Edits to a minibinder against a DsrE family protein

The target is a DsrE family protein from Gammaproteobacteria, and the sequence shown may be one domain of it.

Target sequence: MHIAIATTWGPTDTTRATLPFLHARAAREQGDSVTLMLLHDAVLLANGDTAQDIVAFGPPPLGPIFDELAADPQVDVVVCTPCVKVRRIAEGDLHANTRLGTLGDFHRAIRENNATVANYG
Starting binder, the first template: GRRRRRERREVIRRIREALEREEYSDELMLYVIRSTGYWDERALKLKGRARKWILKIALRMVEEEQ

Predicted structure:
Amino acid sequence: MHIAIATTWGPTDTTRATLPFLHARAAREQGDSVTLMLLHDAVLLANGDTAQDIVAFGPPPLGPIFDELAADPQVDVVVCTPCVKVRRIAEGDLHANTRLGTLGDFHRAIRENNATVANYG
Amino acid sequence: GRRRRRERREVIRRIREALEREEYSDELMLYVIRSTGYWDERALKLKGRARKWILKIALRMVEEEQ
């Protein structure tokens, strides 16, 4: 099965920043493939090593989880192009194994994979 | 004008010094946010690397704006 997860939560809310990644990891543990879309302030999580210092109240640290998911060939981490541009994030500074994309790409992933959708907005 | 150019040079100097020392105080973050308009006071909820990358972007913005 495929799950498409969209999040808008950036590093200023460490718990909400982490939850979509925990959901993606849980989906992977159950054999599902994942499209994870980072929108709005969530794109900051993909800026360099920003995620490595994100430790929420209760959840495990985000950094290793992000690294694991991004390296997983059945996880497609899509970073919103216009969101990156307005925040002046350099493409060369994006987290390894992530890619730029749009809501059009995200919606296409939903249609092509017949995905279940989860939104962290 | 001349005042804005001096302010930009001071912002650049303070950001570069902070990145060199790896020290990102609340006072510095507020100063940079207010001087550049990049981000907002929610940056004070950030730590370490998140502050570093915000400062790096703010520096690039100030250096690119004439």

All structures and binding outcomes below were computed by a structure prediction model; none was measured in an assay.

Round 1. Y38E/I57V and its consequence for complex formation with the target: a predicted loss, and a large one. In the template, the binder's loop residue Tyr38 hydrogen-bonded through its side chain to the backbone of the target's Arg87 and lay against that residue. Ile57, on the binder's last helix, covered the target's Arg88 and Ile89. With both edits in place, the model could not settle on a reliable placement, so no new contacts can be read. Glutamate has no aromatic ring to lay over Arg87, which may have mattered, while valine is only slightly smaller than isoleucine. The edits came together, though, so neither can be blamed alone. The template stayed as it was.

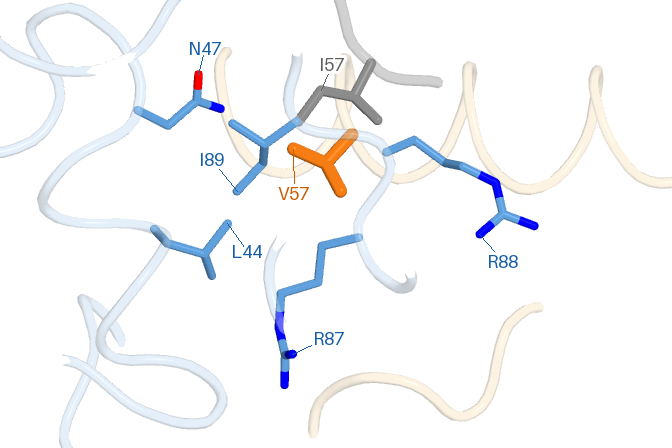
Close-up of I57V, with the old side chain in gray, the new one in orange and the target's residues, including Arg88 and Ile89, in blue. Each close-up shows one of several predicted models, with close polar atoms joined by dashes; the text goes by what most predictions agree on, which may be fewer bonds.

Round 2. Following M61Y, the target was predicted to be bound about as well as by the template. Binder residue 61 sits on the last helix, where Met61 rested on the target's Arg88, and Tyr61 did the same. Elsewhere, the binder's Tyr38 picked up a contact with Arg88, while its Trp39 let go of the target's Thr12. Methionine and tyrosine are both large enough to cover an arginine side chain, which probably explains the even result. The edit was not carried forward.

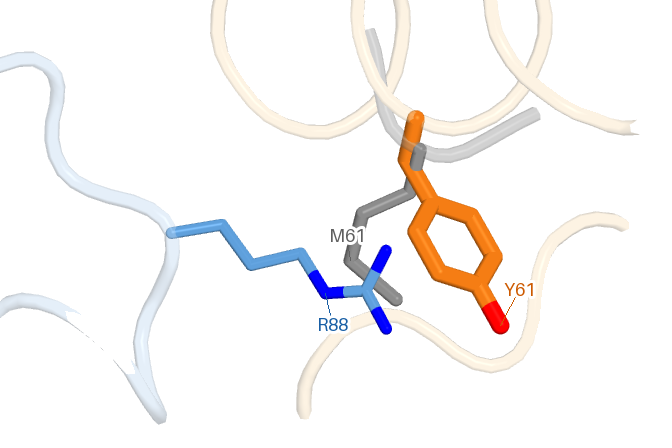
Close-up of M61Y beside the target's Arg88.

Round 3. When W39F was introduced, the predicted verdict for binding was no real change. Trp39, in the same binder loop as Tyr38, packed against the target's Thr12 and Leu44, and Phe39 kept both contacts. The binder's Arg60 also gained a salt bridge with the target's Asp93. Phenylalanine is smaller than tryptophan but still aromatic and nonpolar, so it could plausibly do the same job here. The template kept its tryptophan.

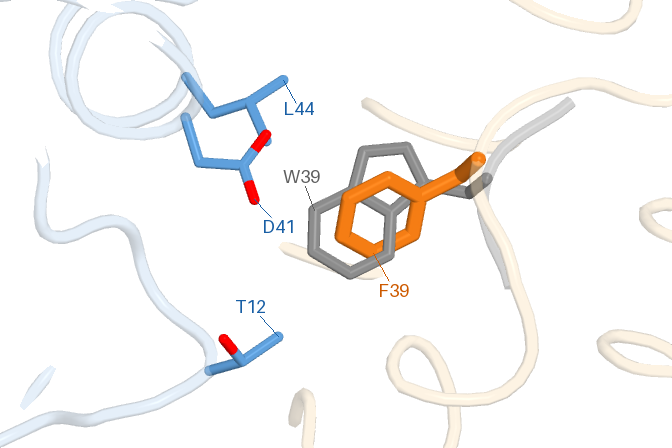
Close-up of W39F near the target's Thr12, Asp41 and Leu44.

Round 4. Swapping in R60D/M61G left the binder, by prediction, a far weaker binder of the target. Both residues are on the binder's last helix. Arg60 had reached the backbone of the target's Arg88 with a side-chain hydrogen bond, and Met61 had covered that same arginine. No trustworthy pose came back for the pair. One edit reversed a charge and the other removed a side chain altogether; either could have done the damage, and this round cannot separate them. Neither was kept.

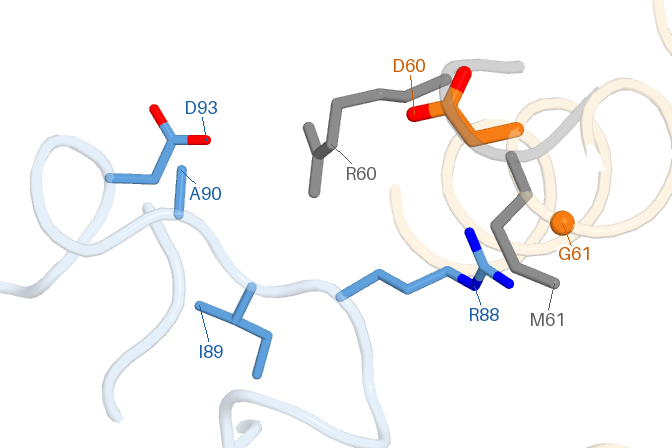
Close-up of R60D/M61G near the target's Arg88, Ile89, Ala90 and Asp93.

Round 5. R60E and its consequence for complex formation with the target: again a large predicted loss. This time binder position 60 was changed alone. The template's Arg60 held the backbone of the target's Arg88, and with glutamate the model found no dependable arrangement. Reversing the charge here was therefore enough by itself to undo the predicted complex. A likely reason is that glutamate, being negative, would sit poorly near the target's Asp93. Arginine stayed in the template.

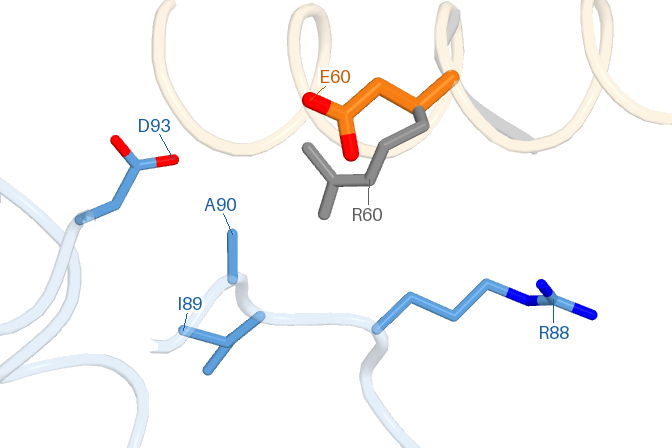
Close-up of R60E, laid onto the earlier design's pose, near the target's Arg88 and Asp93.

Round 6. Following W53N, the target was predicted to be bound better than by the template. Trp53, midway along the binder's last helix, had packed on the target's Asn47, Gly48 and Asp93 and hydrogen-bonded to Asp49. Asn53 gave up that broad packing for hydrogen bonds to the backbone of Asn47 and to Asp49 and Thr50. The binder's Trp39 lost its contact with Thr12. The target surface here is mostly polar, so a small polar side chain probably suits it better than a bulky, largely nonpolar ring. W53N was carried forward into a new template.

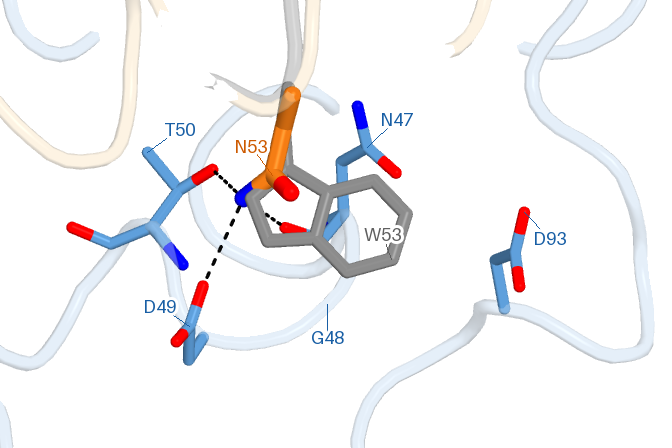
Close-up of W53N near the target's Asn47, Gly48, Asp49, Thr50 and Asp93.

Round 7. When L46E was introduced, the predicted verdict for binding was severe impairment. The binder's Leu46, in the loop before the last helix, had nestled against the target's Pro11 and Thr12. With glutamate there, the prediction gave no pose worth reading. Placing a negative charge against a nonpolar proline is a plausible cause, since burying a charge without a partner is costly. The template kept Leu46.

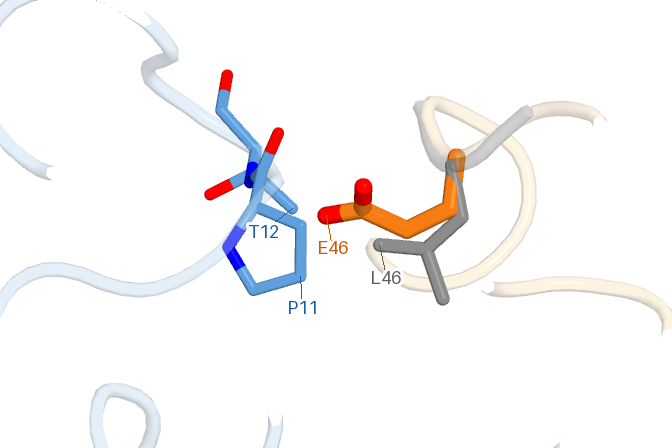
Close-up of L46E, laid onto the earlier design's pose, near the target's Pro11 and Thr12.

Round 8. Swapping in N53H left the binder, by prediction, a much weaker binder of the target. This round returned to position 53, where the template now had asparagine. His53 kept the hydrogen bond to the target's Asp49 and packed on Asn47 and Thr50, but the hydrogen bonds to the backbone of Asn47 and to Thr50 were gone. Histidine is polar too, so polarity alone was not enough; its larger ring may fit less well. The contacts account for only part of so large a drop. Asn53 stayed.

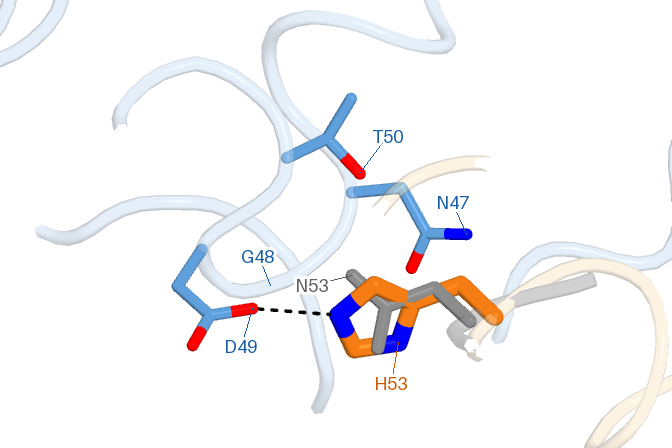
Close-up of N53H near the target's Asn47, Gly48, Asp49 and Thr50.

Round 9. K47L/R60A and its consequence for complex formation with the target: a large predicted loss. The binder's loop residue Lys47 had made only a marginal contact with the target's Asp53, whereas Arg60 held the backbone of Arg88. No reliable pose emerged. Alanine is too short and nonpolar to replace arginine's hydrogen bond, which makes R60A the likelier culprit, but the pairing leaves that unproven. Both edits were dropped.

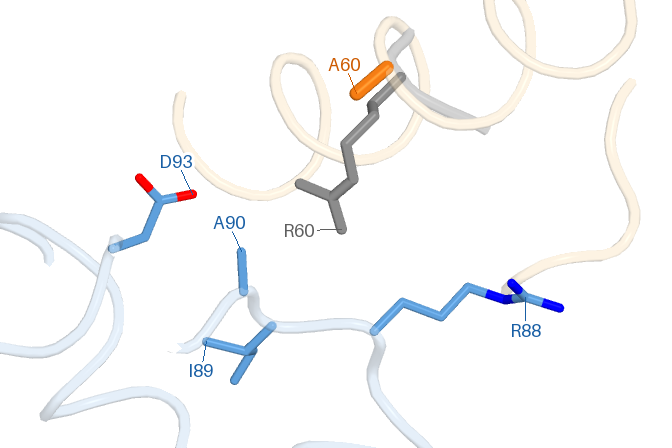
Close-up of R60A, laid onto the earlier design's pose, near the target's Arg88, Ile89, Ala90 and Asp93.

Round 10. Following R49V, the target was predicted to be bound far worse than by the template. Arg49, near the start of the binder's last helix, packed on the target's Asp49, Gln52 and Asp53 and formed salt bridges with both aspartates, while its own backbone hydrogen-bonded to Asp53. The model gave no settled pose for Val49. Valine has no charge to offer two acidic residues, and that is the probable reason. Arg49 remained.

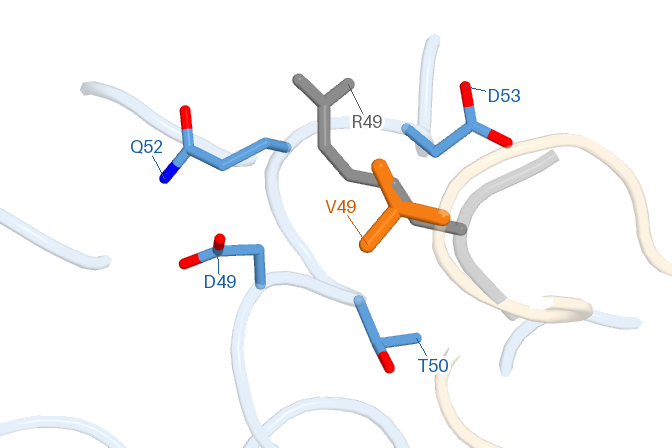
Close-up of R49V near the target's Asp49, Thr50, Gln52 and Asp53.

Round 11. When A50V was introduced, the predicted verdict for binding was marked impairment. Ala50, next along the binder's last helix, lay against the target's Pro11. Valine is also nonpolar, yet the predicted complex lost its definition. Since the edit mainly added bulk, crowding is a reasonable guess, though without a dependable pose it cannot be checked. The template kept alanine.

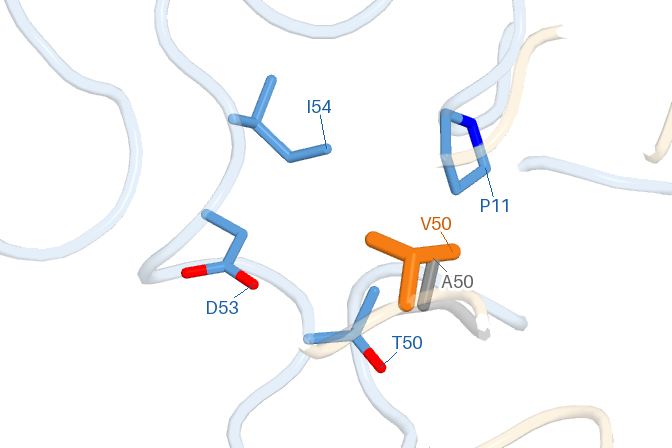
Close-up of A50V near the target's Pro11, Thr50, Asp53 and Ile54.

Round 12. Swapping in R49L/N53Q left the binder, by prediction, a far weaker binder of the target. Arg49 had been paired with the target's Asp49 and Asp53, and Asn53 had hydrogen-bonded to Asn47, Asp49 and Thr50. Neither replacement could be placed with confidence. Leucine, like the valine of round 10, removes the positive charge, so it may well have contributed. Glutamine keeps asparagine's amide on a longer side chain, and its own effect remains unknown. Neither edit was adopted.

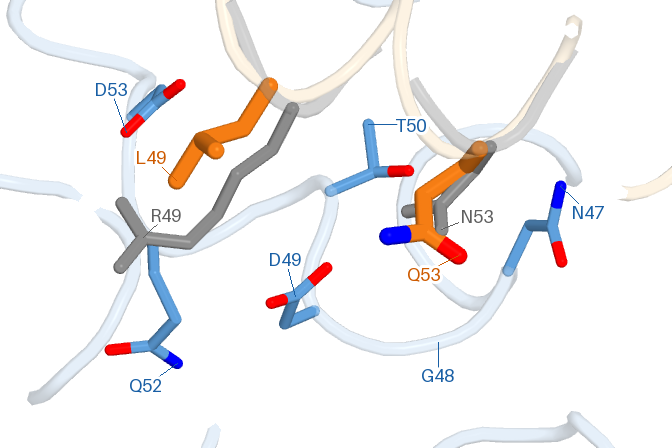
Close-up of R49L/N53Q, laid onto the earlier design's pose, near the target's Asn47, Asp49, Thr50, Gln52 and Asp53.

Round 13. R60H and its consequence for complex formation with the target: another large predicted loss. In the template, the binder's Arg60 still hydrogen-bonded to the backbone of the target's Arg88. Histidine can form hydrogen bonds too, but the model found no firm pose for it. It is shorter than arginine and usually carries less positive charge, either of which could explain the result. Arg60 stayed.

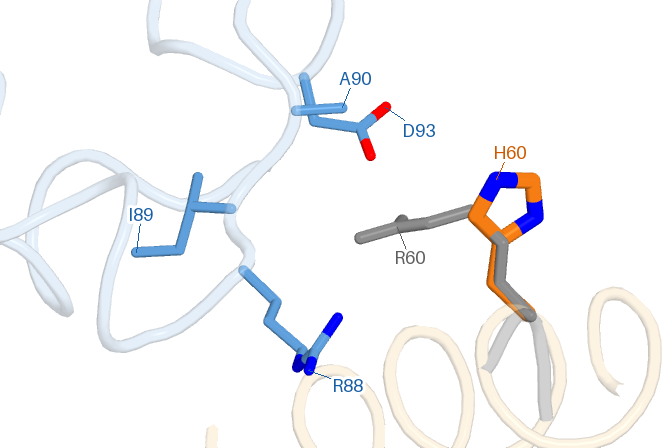
Close-up of R60H, laid onto the earlier design's pose, near the target's Arg88, Ile89, Ala90 and Asp93.

Round 14. Following R49K, the target was predicted to be bound better than by the template. Lys49 still packed on the target's Asp49, Gln52 and Asp53, kept the salt bridge with Asp49 and kept its backbone hydrogen bond to Asp53. Only the salt bridge with Asp53 disappeared. Keeping a positive charge beside the acidic residues probably explains why lysine was tolerated where valine was not. Why it should beat arginine, the contacts do not show. R49K joined W53N in the new template.

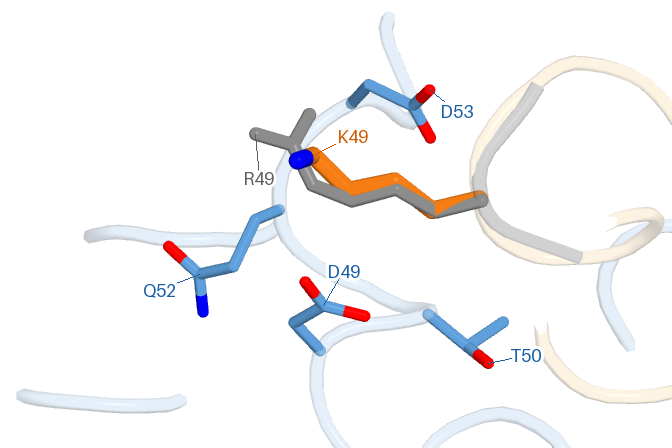
Close-up of R49K near the target's Asp49, Thr50, Gln52 and Asp53.

Round 15. When L46M/I57R was introduced, the predicted verdict for binding was heavy impairment. The binder's Leu46 had touched the target's Pro11 and Thr12, and its Ile57 had covered Arg88 and Ile89. No usable pose resulted. Arg57 would bring a positive charge close to the target's own Arg88, a likely source of repulsion, whereas methionine is nonpolar like leucine. Still, the two changes were never separated. The template kept Leu46 and Ile57.

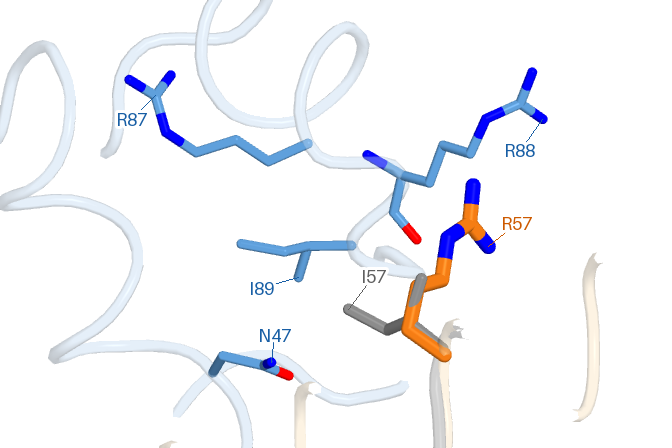
Close-up of I57R, laid onto the earlier design's pose, near the target's Asn47, Arg87, Arg88 and Ile89.

Round 16. Swapping in I57N/M61Y left the binder, by prediction, a stronger binder of the target. Asn57 covered the target's Arg88 and Ile89 as Ile57 had, and Tyr61 rested on Arg88 as Met61 had. Other contacts shifted: the binder's Lys49 exchanged its salt bridge with Asp49 and its packing on Gln52 for a hydrogen bond to Gln52, Asn53 now packed on Asn47, and Ile54 reached Leu44. A neutral, polar asparagine may suit the neighborhood of a charged arginine. M61Y alone had changed little in round 2, but on a different template, so the credit remains shared. Both edits were carried forward.

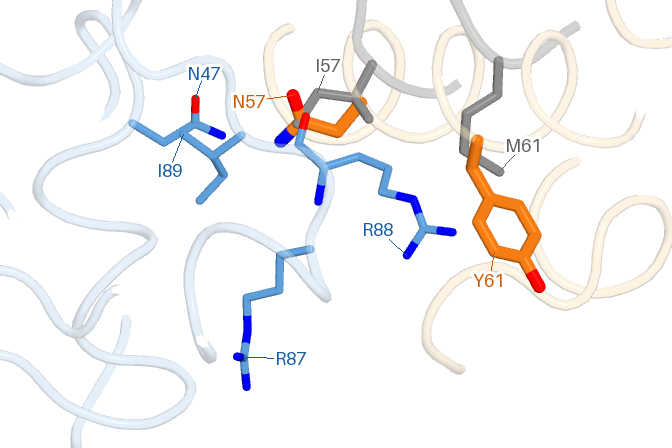
Close-up of I57N/M61Y near the target's Asn47, Arg87, Arg88 and Ile89.

Round 17. L46P and its consequence for complex formation with the target: a large predicted loss. Leu46 again lay against the target's Pro11 and Thr12, and its replacement yielded no reliable pose. Proline is nonpolar, so lost polarity matching is not the issue; its rigid ring, which restricts the backbone, is a more likely one. Leu46 stayed.

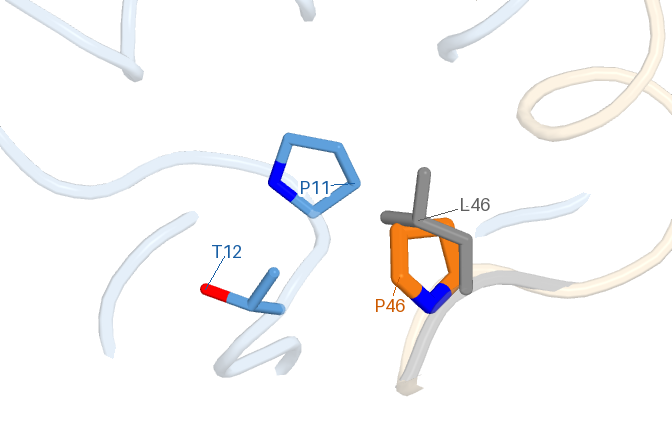
Close-up of L46P, laid onto the earlier design's pose, near the target's Pro11 and Thr12.

Round 18. Following A43M, the target was predicted to be bound about as well as by the template. Residue 43, on the binder's third helix, had no lasting contact with the target as alanine, and gained none as methionine. Leu46 lost its contact with Thr12, and Lys49 its hydrogen bond to Gln52, without a clear cost. A position facing no target residue would be expected to matter little. A43M was not adopted.

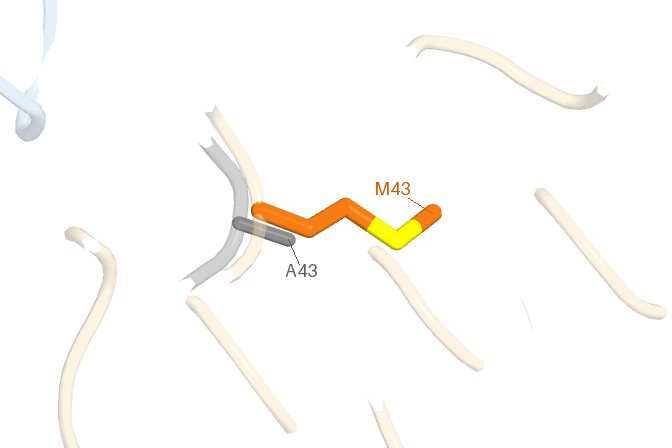
Close-up of A43M, where no target residue is close enough to be drawn.

The best design overall was therefore the template from round 16, carrying R49K, W53N, I57N and M61Y. It was predicted to bind far better than the starting binder, with a confidently modelled interface.

Final binder: GRRRRRERREVIRRIREALEREEYSDELMLYVIRSTGYWDERALKLKGKARKNILKNALRYVEEEQ

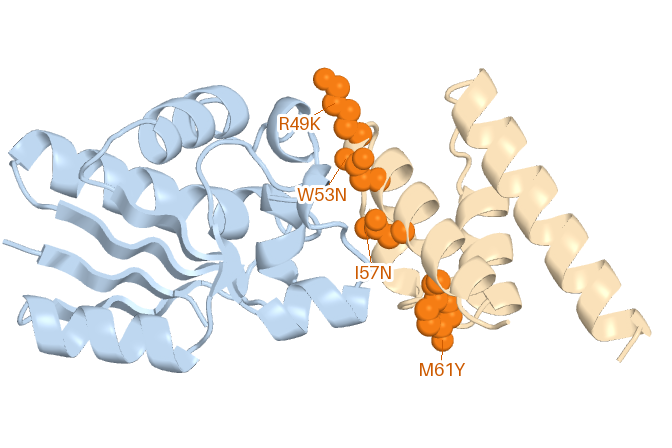
The whole final complex, with the target in pale blue, the binder in pale orange and the side chains that differ from the start as orange spheres.

What this target wants from a binder

The predictions favor a last helix whose side chains match a varied surface. Position 60 wants arginine, to hold the backbone of the target's Arg88: glutamate and histidine each failed alone, and aspartate and alanine failed in pairs. Position 49 wants a positive charge beside the target's Asp49 and Asp53, with lysine favored over arginine; valine failed alone, and leucine failed alongside another edit. Position 53 favors asparagine, small and polar, over tryptophan or histidine.

Position 46 favors leucine against Pro11 and Thr12. Glutamate and proline each failed there, while methionine was tried only beside I57R. Position 50 favors small alanine over valine. At 57 and 61, asparagine and tyrosine did well together around Arg88, but their separate shares are unsettled. Position 39 accepted either tryptophan or phenylalanine, at least in the starting binder. Tyr38 looks useful against Arg87, though it was tested only alongside a second edit. Arg42 and Lys52, modelled in salt bridges with the target's Asp41 and Asp49, were never varied.

What the predictions advise against is negative charge at positions 46 and 60, loss of positive charge at 49, and added bulk at 50. A positive charge at 57, close to Arg88, is also suspect, though less certainly.